Minibinder design against an archaeal phosphopantetheine adenylyltransferase

The target was phosphopantetheine adenylyltransferase from Archaea, an enzyme of coenzyme A biosynthesis. The sequence used, possibly a single domain, was: MQRVCMGGTFDLFHKGHEVLIQTALEVSDQVLIGLTTDERADKGRTGSLITPYGKRKDRLEDWLKSQRVEHRVEIVPLNDDWGPAALGKEFEGIIVSQETEDMALALNQVREEKGIDKLKIIVVPMVQAYDGHRISSSRIRNGEINSEGFRT

The starting design was a 71-residue minibinder with two helices: MSSRSSRRKRRLLRELEEIKAELEALKERARELYDESAKDPKLQRIIFRIWLVIEERAHAVQRRIIKVEFQ

Computed backbone of the complex, before any changes:
């Protein structure tokens, strides 16, 4: 593909986030990342504990630079709507986890209603921690695991 | 896509899925050894590093499966 999109909070950046981005870069030349604003991220029970947008963006950019892929990735703020970027006709696919697949289905309904081609939905398997359960920012925040999925 | 190309693609996907399943089985064995080594922190760290390599390879195979599926 030439262009895919993905969205997320990318708080407490971990192996699961790396695999999502690596998959996007495997299947596409260019990737748009919708990085959730602080306002959108606050909809969860831990909104006050979420790292500020600027720091989340800096961490993500640092990782992309360490992988030498920063020129293949554009980061835009993602607020209450998907914005014009996610409705762009140039996008061929969307990268999601099993937990966010329903968001992609909803986006494709909006695209269909607007006469825009549906995105190919690429579901990435969850990355496991040492105990066989998924890595998540909640588990890292709670001190259960580190960013590699090892016990703390 | 052509019928011949479609059959070759399905065969490649089956082989890749089998390789991934073998890596997942090796990962489970490493996790069992990790649990059994709880009283030996040095050994447990070594086993976790082995587990991480297997996990990373399983995901690399999965990324290839996805690339084949969507090309």
């Amino acid at each position: 593909m030439q262009r895919v999109c993905m969205g997320g909070t990318f708080d407490l950046f971990h192996k699961g986030h790396e695999v999502l981005i690596q998959t996007a870069l495997e299947v596409s030349d260019q990737v748009l990342i919708g990085l959730t604003t602080d306002e959108r991220a606050d909809k969860g029970r831990t909104g006050s504990l979420i790292t500020p947008y600027g720091k989340r963006k800096d961490r993500l950019e640092d990782w992309l630079k360490s992988q030498r892929v920063e020129h293949r990735v554009e980061i835009v703020p993602l607020n209450d709507d998907w914005g014009p970027a996610a409705l762009g006709k140039e996008f061929e696919g969307i990268i999601v986890s099993q937990e966010t697949e329903d968001m992609a289905l909803a986006l494709n309904q909006v695209r269909e209603e607007k006469g825009i081609d549906k995105l190919k939905i690429i579901v990435v398997p969850m990355v496991q921690a040492y105990d066989g359960h998924r890595i998540s920012s909640s588990r890292i925040r709670n001190g259960e695991i580190n960013s590699e999925g090892f016990r703390t | 896509m052509s019928s011949r190309s479609s059959r070759r693609k399905r065969r490649l996907l089956r082989e890749l899925e089998e390789i991934k399943a073998e890596l997942e089985a090796l990962k489970e064995r490493a996790r069992e050894l990790y649990d059994e080594s709880a009283k030996d922190p040095k050994l447990q760290r070594i086993i976790f590093r082995i587990w991480l390599v297997i996990e990373e390879r399983a995901h690399a195979v999965q990324r290839r499966i996805i690339k084949v599926e969507f090309q």

The site on the target ran from a helix bearing V19, Q22, T23 and E26, past a patch formed by M1, K120 and I122, to loops containing P125 to Y130 and E148 to R151. The binder met it mainly through its second helix. All structures and changes in binding described here were computed, and none was checked by experiment. Each variant was made from and compared with the working design, the best one up to that point. Residues belong to the binder unless marked as the target's.

R64F/I66Y/K67L/F70I altered the end of the second helix. R64 had formed a salt bridge with target E26, and K67 had rested against the same glutamate. I66 had touched target T23 and I122, and F70 had covered target M1, K120 and I122. The variant ranked far worse and could not be placed reliably on the target. Removing the positive charges near target E26 or reshaping the hydrophobic contacts may have been responsible, but the effects could not be separated.

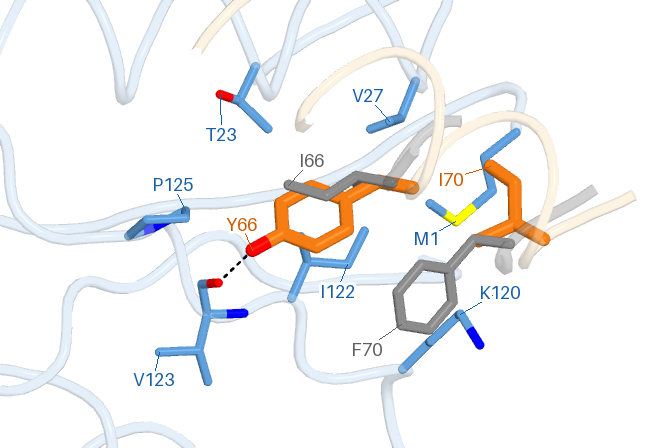
I66Y and F70I near target M1, T23, K120 and I122, with old side chains in gray, new ones in orange and target residues in blue. Only one of the repeated predictions is pictured each time, with dashes for its possible hydrogen bonds; only those that persist from model to model count as bonds in the text.

E56R reversed the charge of a second-helix residue that had only grazed target K15. It was predicted to weaken binding. The arginine formed a salt bridge with target E148, and K67 gained one with target E26, but the new positive charge sat close to target K15. Repulsion from that lysine probably outweighed the gains.

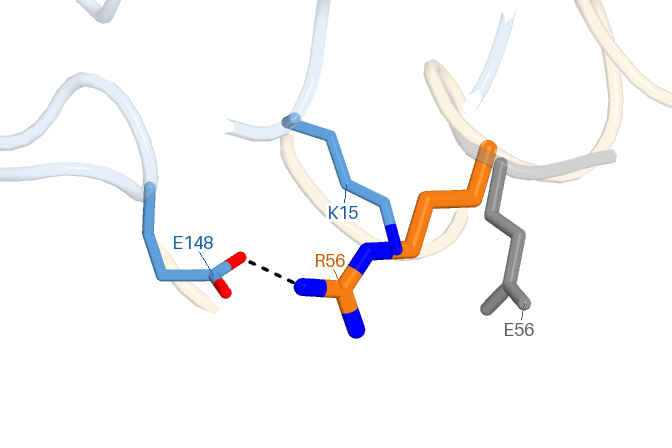
E56R beside target K15 and E148.

W51E/L52V changed neighbours in the second helix. W51 had lain against target Q128, A129 and Y130, while L52 had scarcely reached target E148. Predicted binding was essentially unchanged. E51 only brushed target Q128, and V52 target K15. K27 lost its hydrogen bond to target Q128, and Y34 and I66 lost some packing. Meanwhile F48 gained contact with target A129 and G149, and R49 with target F150, which may have compensated for the missing tryptophan. The starting design remained the working design.

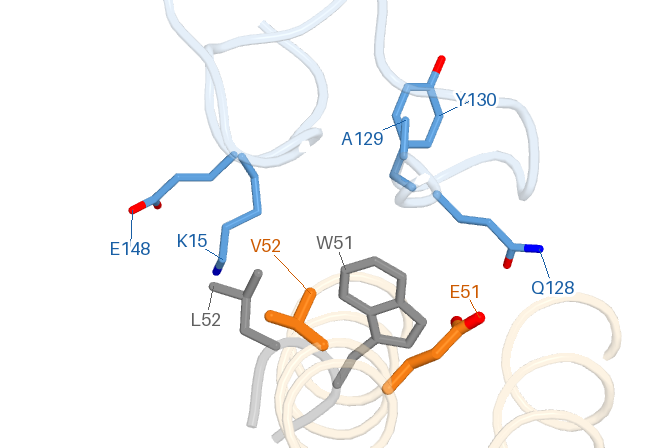
W51E and L52V with target K15, Q128, A129, Y130 and E148.

R63P replaced a second-helix arginine that had hydrogen-bonded to target Q22 and stretched along target Q22, T23 and E26. This was a much poorer predicted binder, with no dependable model of the complex. Proline lacks the backbone NH that a helix needs, so it may have distorted the helix as well as removing those contacts.

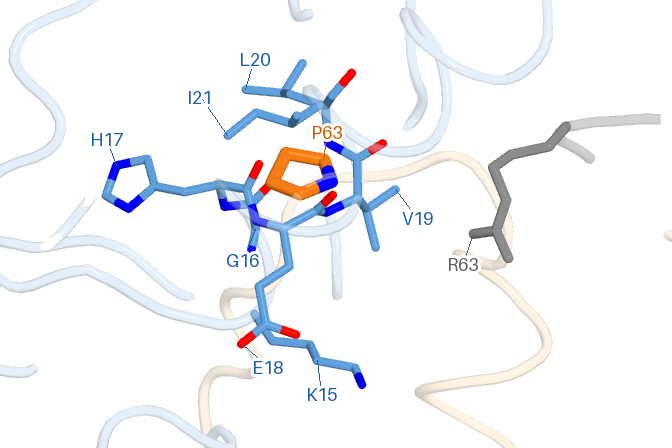
R63P overlaid on the earlier design's pose, with target K15 through I21.

L52M exchanged the leucine lying at the margin of target E148. The substitution was predicted to impair binding. Methionine made the same marginal contact, while the K27 hydrogen bond to target Q128 and the packing of W51 against target Q128 and A129 disappeared. W51E/L52V had lost these too without a net penalty, so they did not fully explain the result.

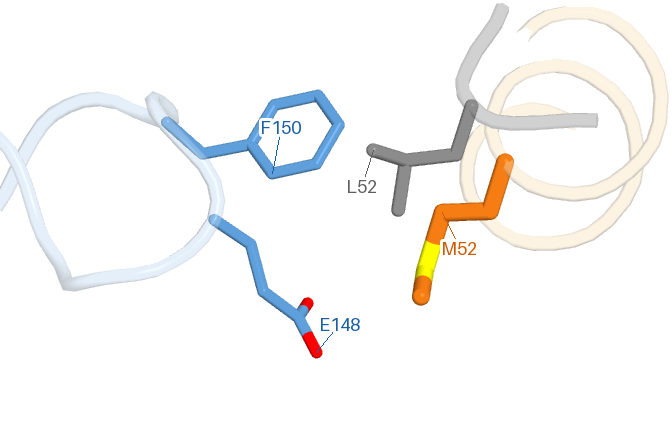
L52M near target E148 and F150.

F70H changed the ring at the end of the second helix that had sat on target M1, K120 and I122. It ranked far worse, and its position on the target was uncertain. Histidine is smaller and more polar than phenylalanine, and was probably a poor match for a surface made of methionine, isoleucine and the hydrocarbon part of a lysine.

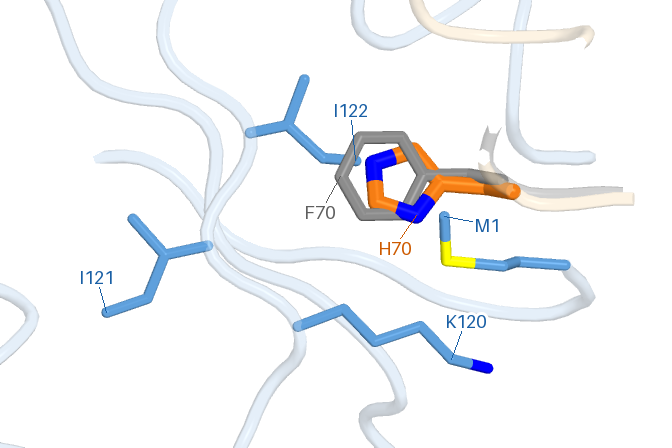
F70H superimposed on the earlier design's pose, beside target M1, K120 and I122.

K20F/K27H/R64Y/I66T involved both helices. In the first, K20 had lightly touched target P125 and K27 had hydrogen-bonded to target Q128. In the second, R64 had paired with target E26 and I66 had met target T23 and I122. The variant was predicted to bind much more weakly, and no trustworthy arrangement emerged. Like R64F/I66Y/K67L/F70I, it removed the charge at 64 and the aliphatic side chain at 66, although neither variant isolated those changes.

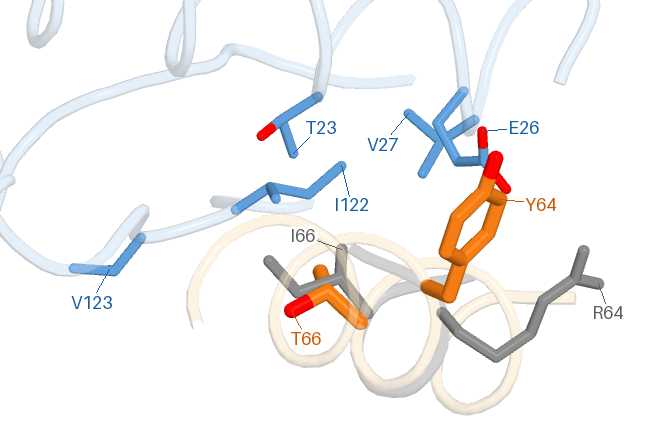
I66T and R64Y with target T23, E26, V27 and I122.

H59V substituted a histidine in the middle of the second helix that had spanned target V19, P125 and V127. The variant ranked worse. Valine reached only target V19, although K67 gained a salt bridge with target E26. The shorter side chain was apparently unable to connect the target's helix with the adjacent loop.

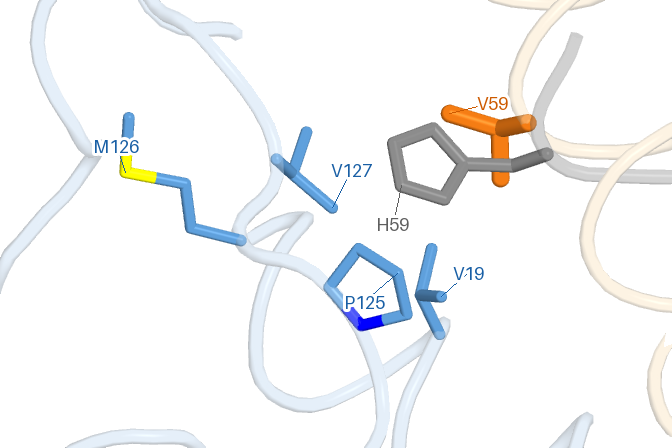
H59V among target V19, P125, M126 and V127.

R63Y put an aromatic ring in place of the arginine lying along target Q22, T23 and E26. It was predicted to impair binding severely, and the complex could not be modelled with confidence. Tyrosine fits a helix far more readily than proline, so the two results together suggested that arginine itself mattered, perhaps for its flexible reach, its hydrogen bonding and its charge near target E26.

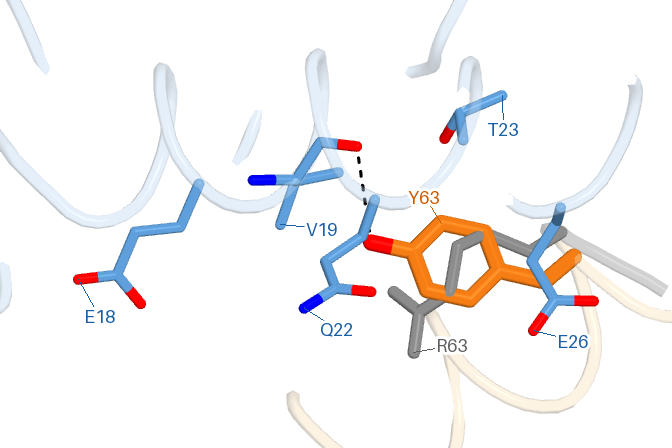
R63Y facing target V19, Q22, T23 and E26.

Y34D/I66L made a substitution in each helix. Y34 had leaned on target Y130 and F150 and hydrogen-bonded to target R151, while I66 had contacted target T23 and I122. The pair was predicted to strengthen binding, and this variant became the working design. D34 gave up the aromatic packing for a salt bridge with target R151, L66 retained contact with target I122 alone, and F48 gained contact with target G149. Charge pairing at the arginine was a plausible benefit, but leucine's greater preference for helices could also have contributed.

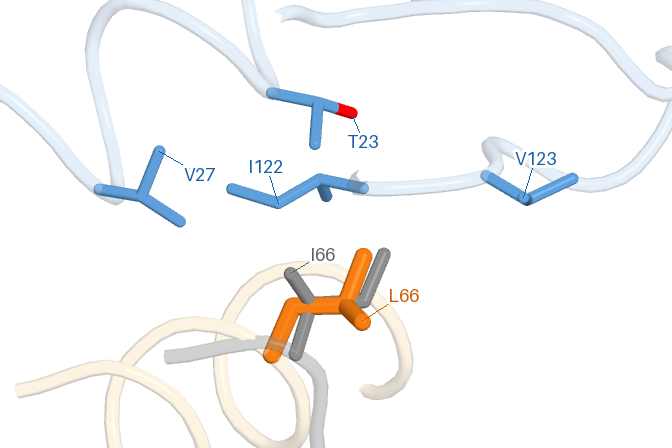
I66L next to target T23, V27, I122 and V123.

Q44S/F48Y lay early in the second helix. In the new working design, Q44 had hydrogen-bonded to target R151, and F48 had nestled among target Y130, E148, G149 and F150. The result was a poorer predicted binder. S44 kept the hydrogen bond, but Y48 held on only to target F150. The added hydroxyl may have kept the ring from settling between the loops, though an effect of the serine could not be excluded.

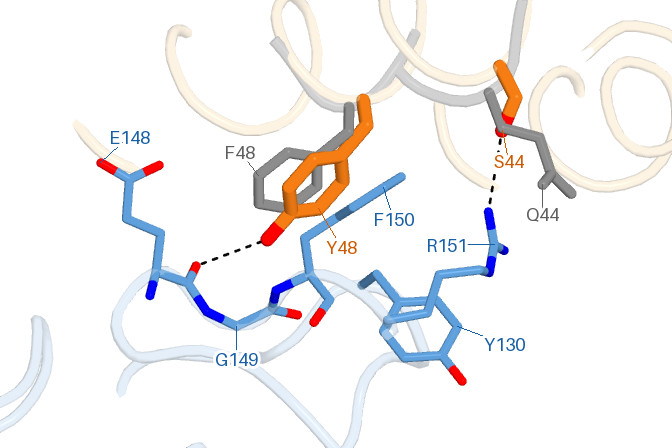
F48Y and Q44S with target Y130 and E148 through R151.

Q44Y/L52Q/R63N/K67R was spread along the second helix. Q44 had bonded to target R151, L52 had skimmed target K15 and E148, R63 had engaged target Q22, T23 and E26, and K67 had lain against target E26. It ranked far worse and gave no reliable binding geometry. This agreed with the other replacements of R63, but the accompanying substitutions may have shared the cost.

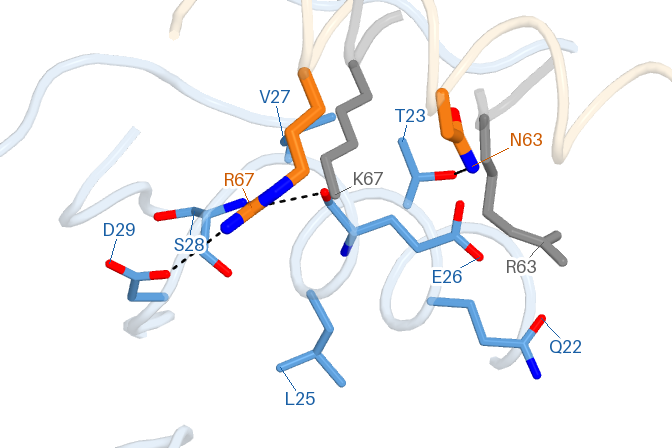
R63N and K67R near target Q22, T23, E26 and V27.

E55Q removed the charge from a second-helix residue that had hydrogen-bonded to the backbone of target Q128. The variant was predicted to bind more tightly and was carried forward as the working design. Q55 preserved that bond and also packed against target Q128. A neutral amide can both donate and accept hydrogen bonds and is cheaper to withdraw from water than a carboxylate, which probably suited a position so close to the target's backbone.

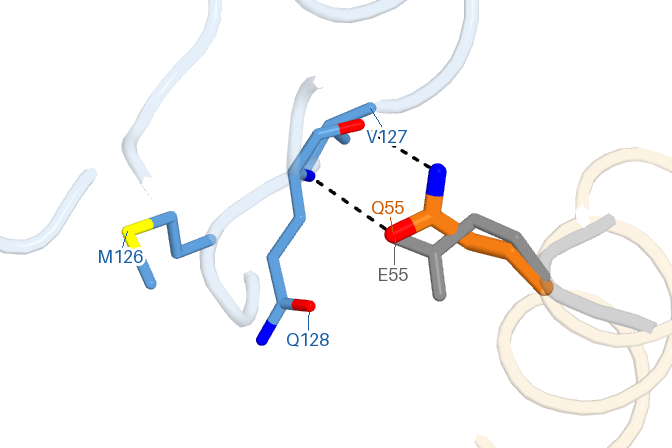
E55Q alongside target M126, V127 and Q128.

R31Q/L52S/E56D/R57K changed residues with little hold on the target. R31, in the first helix, had made glancing contact with target Y130, D131 and G132. In the second, L52 had just reached target E148, E56 had grazed target K15, and R57 had lacked a consistent partner. Together the substitutions were predicted to improve binding, and all entered the working design. S52 now hydrogen-bonded to target K15, and D56 formed a salt bridge with it. Q31 only brushed target Y130, and K57 remained unengaged. Polar partners for the lysine were the likeliest explanation, consistent with E56R, although no substitution in this set was tested alone.

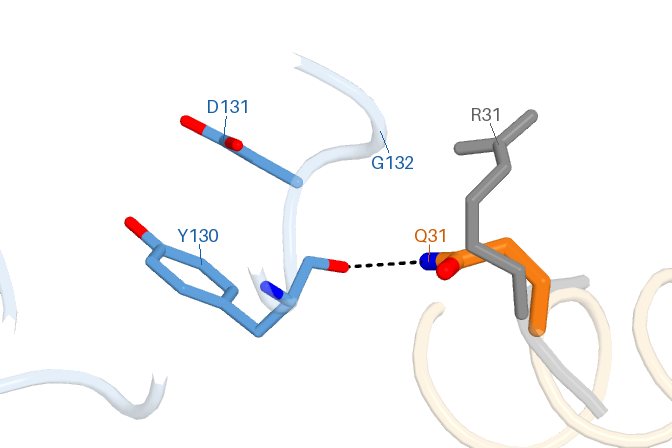
R31Q near target Y130, D131 and G132.

K27Y replaced the first-helix lysine that had hydrogen-bonded to target Q128. It was predicted to weaken binding greatly. Yet tyrosine kept a hydrogen bond to target Q128 and added packing there, while F48 gained contact with target E148 and K67 a salt bridge with target E26. The contacts did not account for the drop.

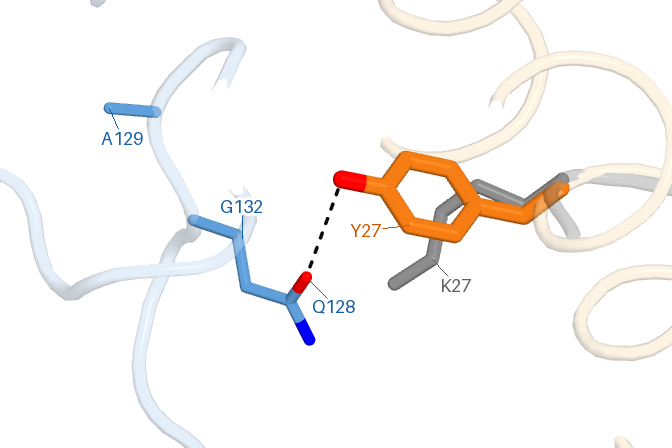
K27Y beside target Q128, A129 and G132.

P41H/R49A altered two second-helix residues, neither of which had made lasting contact with the target. The variant ranked worse. The new side chains made none either, but D34 lost its salt bridge with target R151, and R45 no longer rested on target F150. The effect may have been indirect, through a shift at the start of the helix.

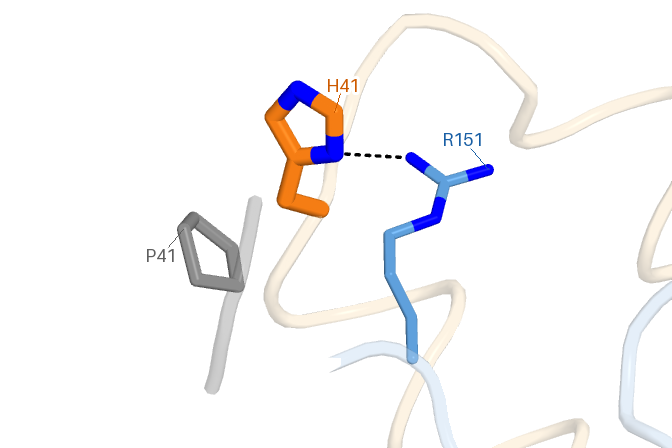
P41H with target R151.

A38P/R45H changed an alanine in the connecting loop, which had no stable target contact, and the second-helix arginine lying on target F150. It ranked about level with the working design and was not kept. P38 found no partner, and H45 maintained the packing on target F150. The D34 salt bridge was again lost, but this time Q44 gained a hydrogen bond to target R151, possibly making up for it.

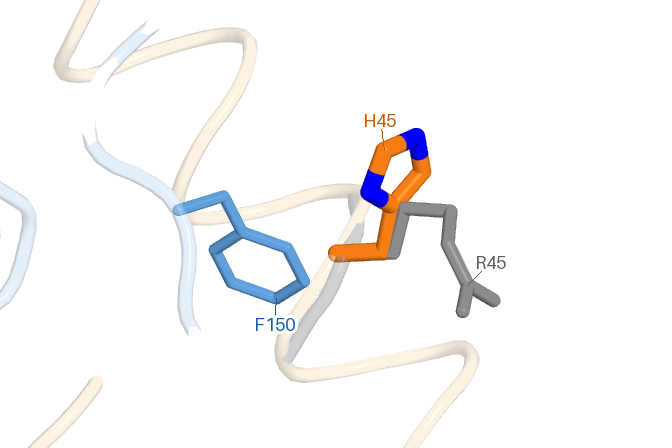
R45H against target F150.

F70Y added a hydroxyl to the ring covering target M1, K120 and I122. There was no appreciable change in predicted binding, and the working design kept F70. Tyrosine covered the same residues, and Q44 gained packing against target R151. Set beside F70H, this suggested that the patch favored a large, mostly hydrophobic ring and had room for a hydroxyl.

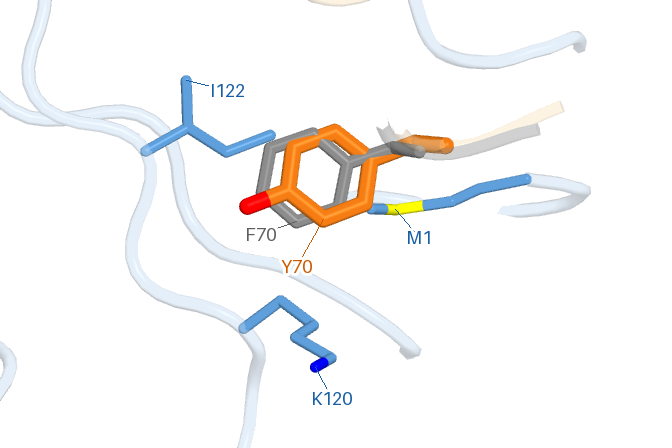
F70Y with target M1, K120 and I122.

The best design overall combined Y34D/I66L, E55Q and R31Q/L52S/E56D/R57K. It ranked far better than the starting design, and its interface was predicted with confidence. Its sequence was: MSSRSSRRKRRLLRELEEIKAELEALKERAQELDDESAKDPKLQRIIFRIWSVIQDKAHAVQRRILKVEFQ

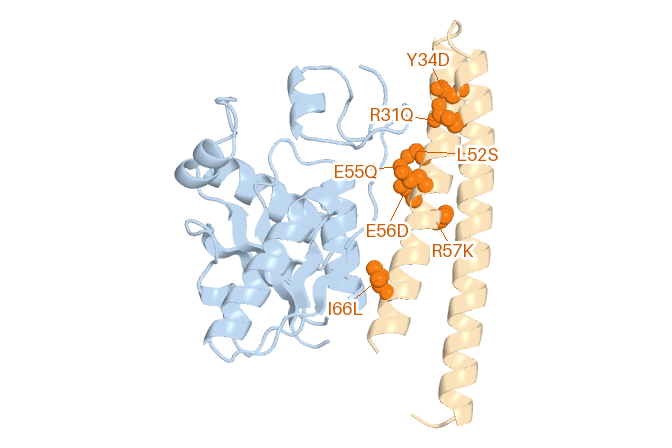
The whole final complex, with the target in pale blue, the binder in pale orange and the side chains that differ from the start as orange spheres.

Taken together, the predictions favored a binder helix anchored by arginine at 63 against target Q22, T23 and E26, and by phenylalanine or tyrosine at 70 over target M1, K120 and I122. Position 59 appeared to need enough reach to span target V19, P125 and V127, as histidine did. Leucine at 66 sat on target I122, phenylalanine at 48 lay between target Y130 and F150, and R64 and K67 flanked target E26, although these positions were changed only in combinations. W51 covered target Q128 to Y130 but was replaceable in one variant whose neighbouring contacts rearranged.

Among polar contacts, the predictions preferred neutral glutamine to glutamate at 55, against the backbone of target Q128. With less certainty about individual contributions, they also favored short partners for the target's basic residues: serine at 52 and aspartate at 56 for target K15, and aspartate at 34 for target R151. They disfavored a positive charge at 56, proline or tyrosine at 63, histidine at 70 and valine at 59, along with tyrosine at 27 and methionine at 52, for which the reasons remained unclear.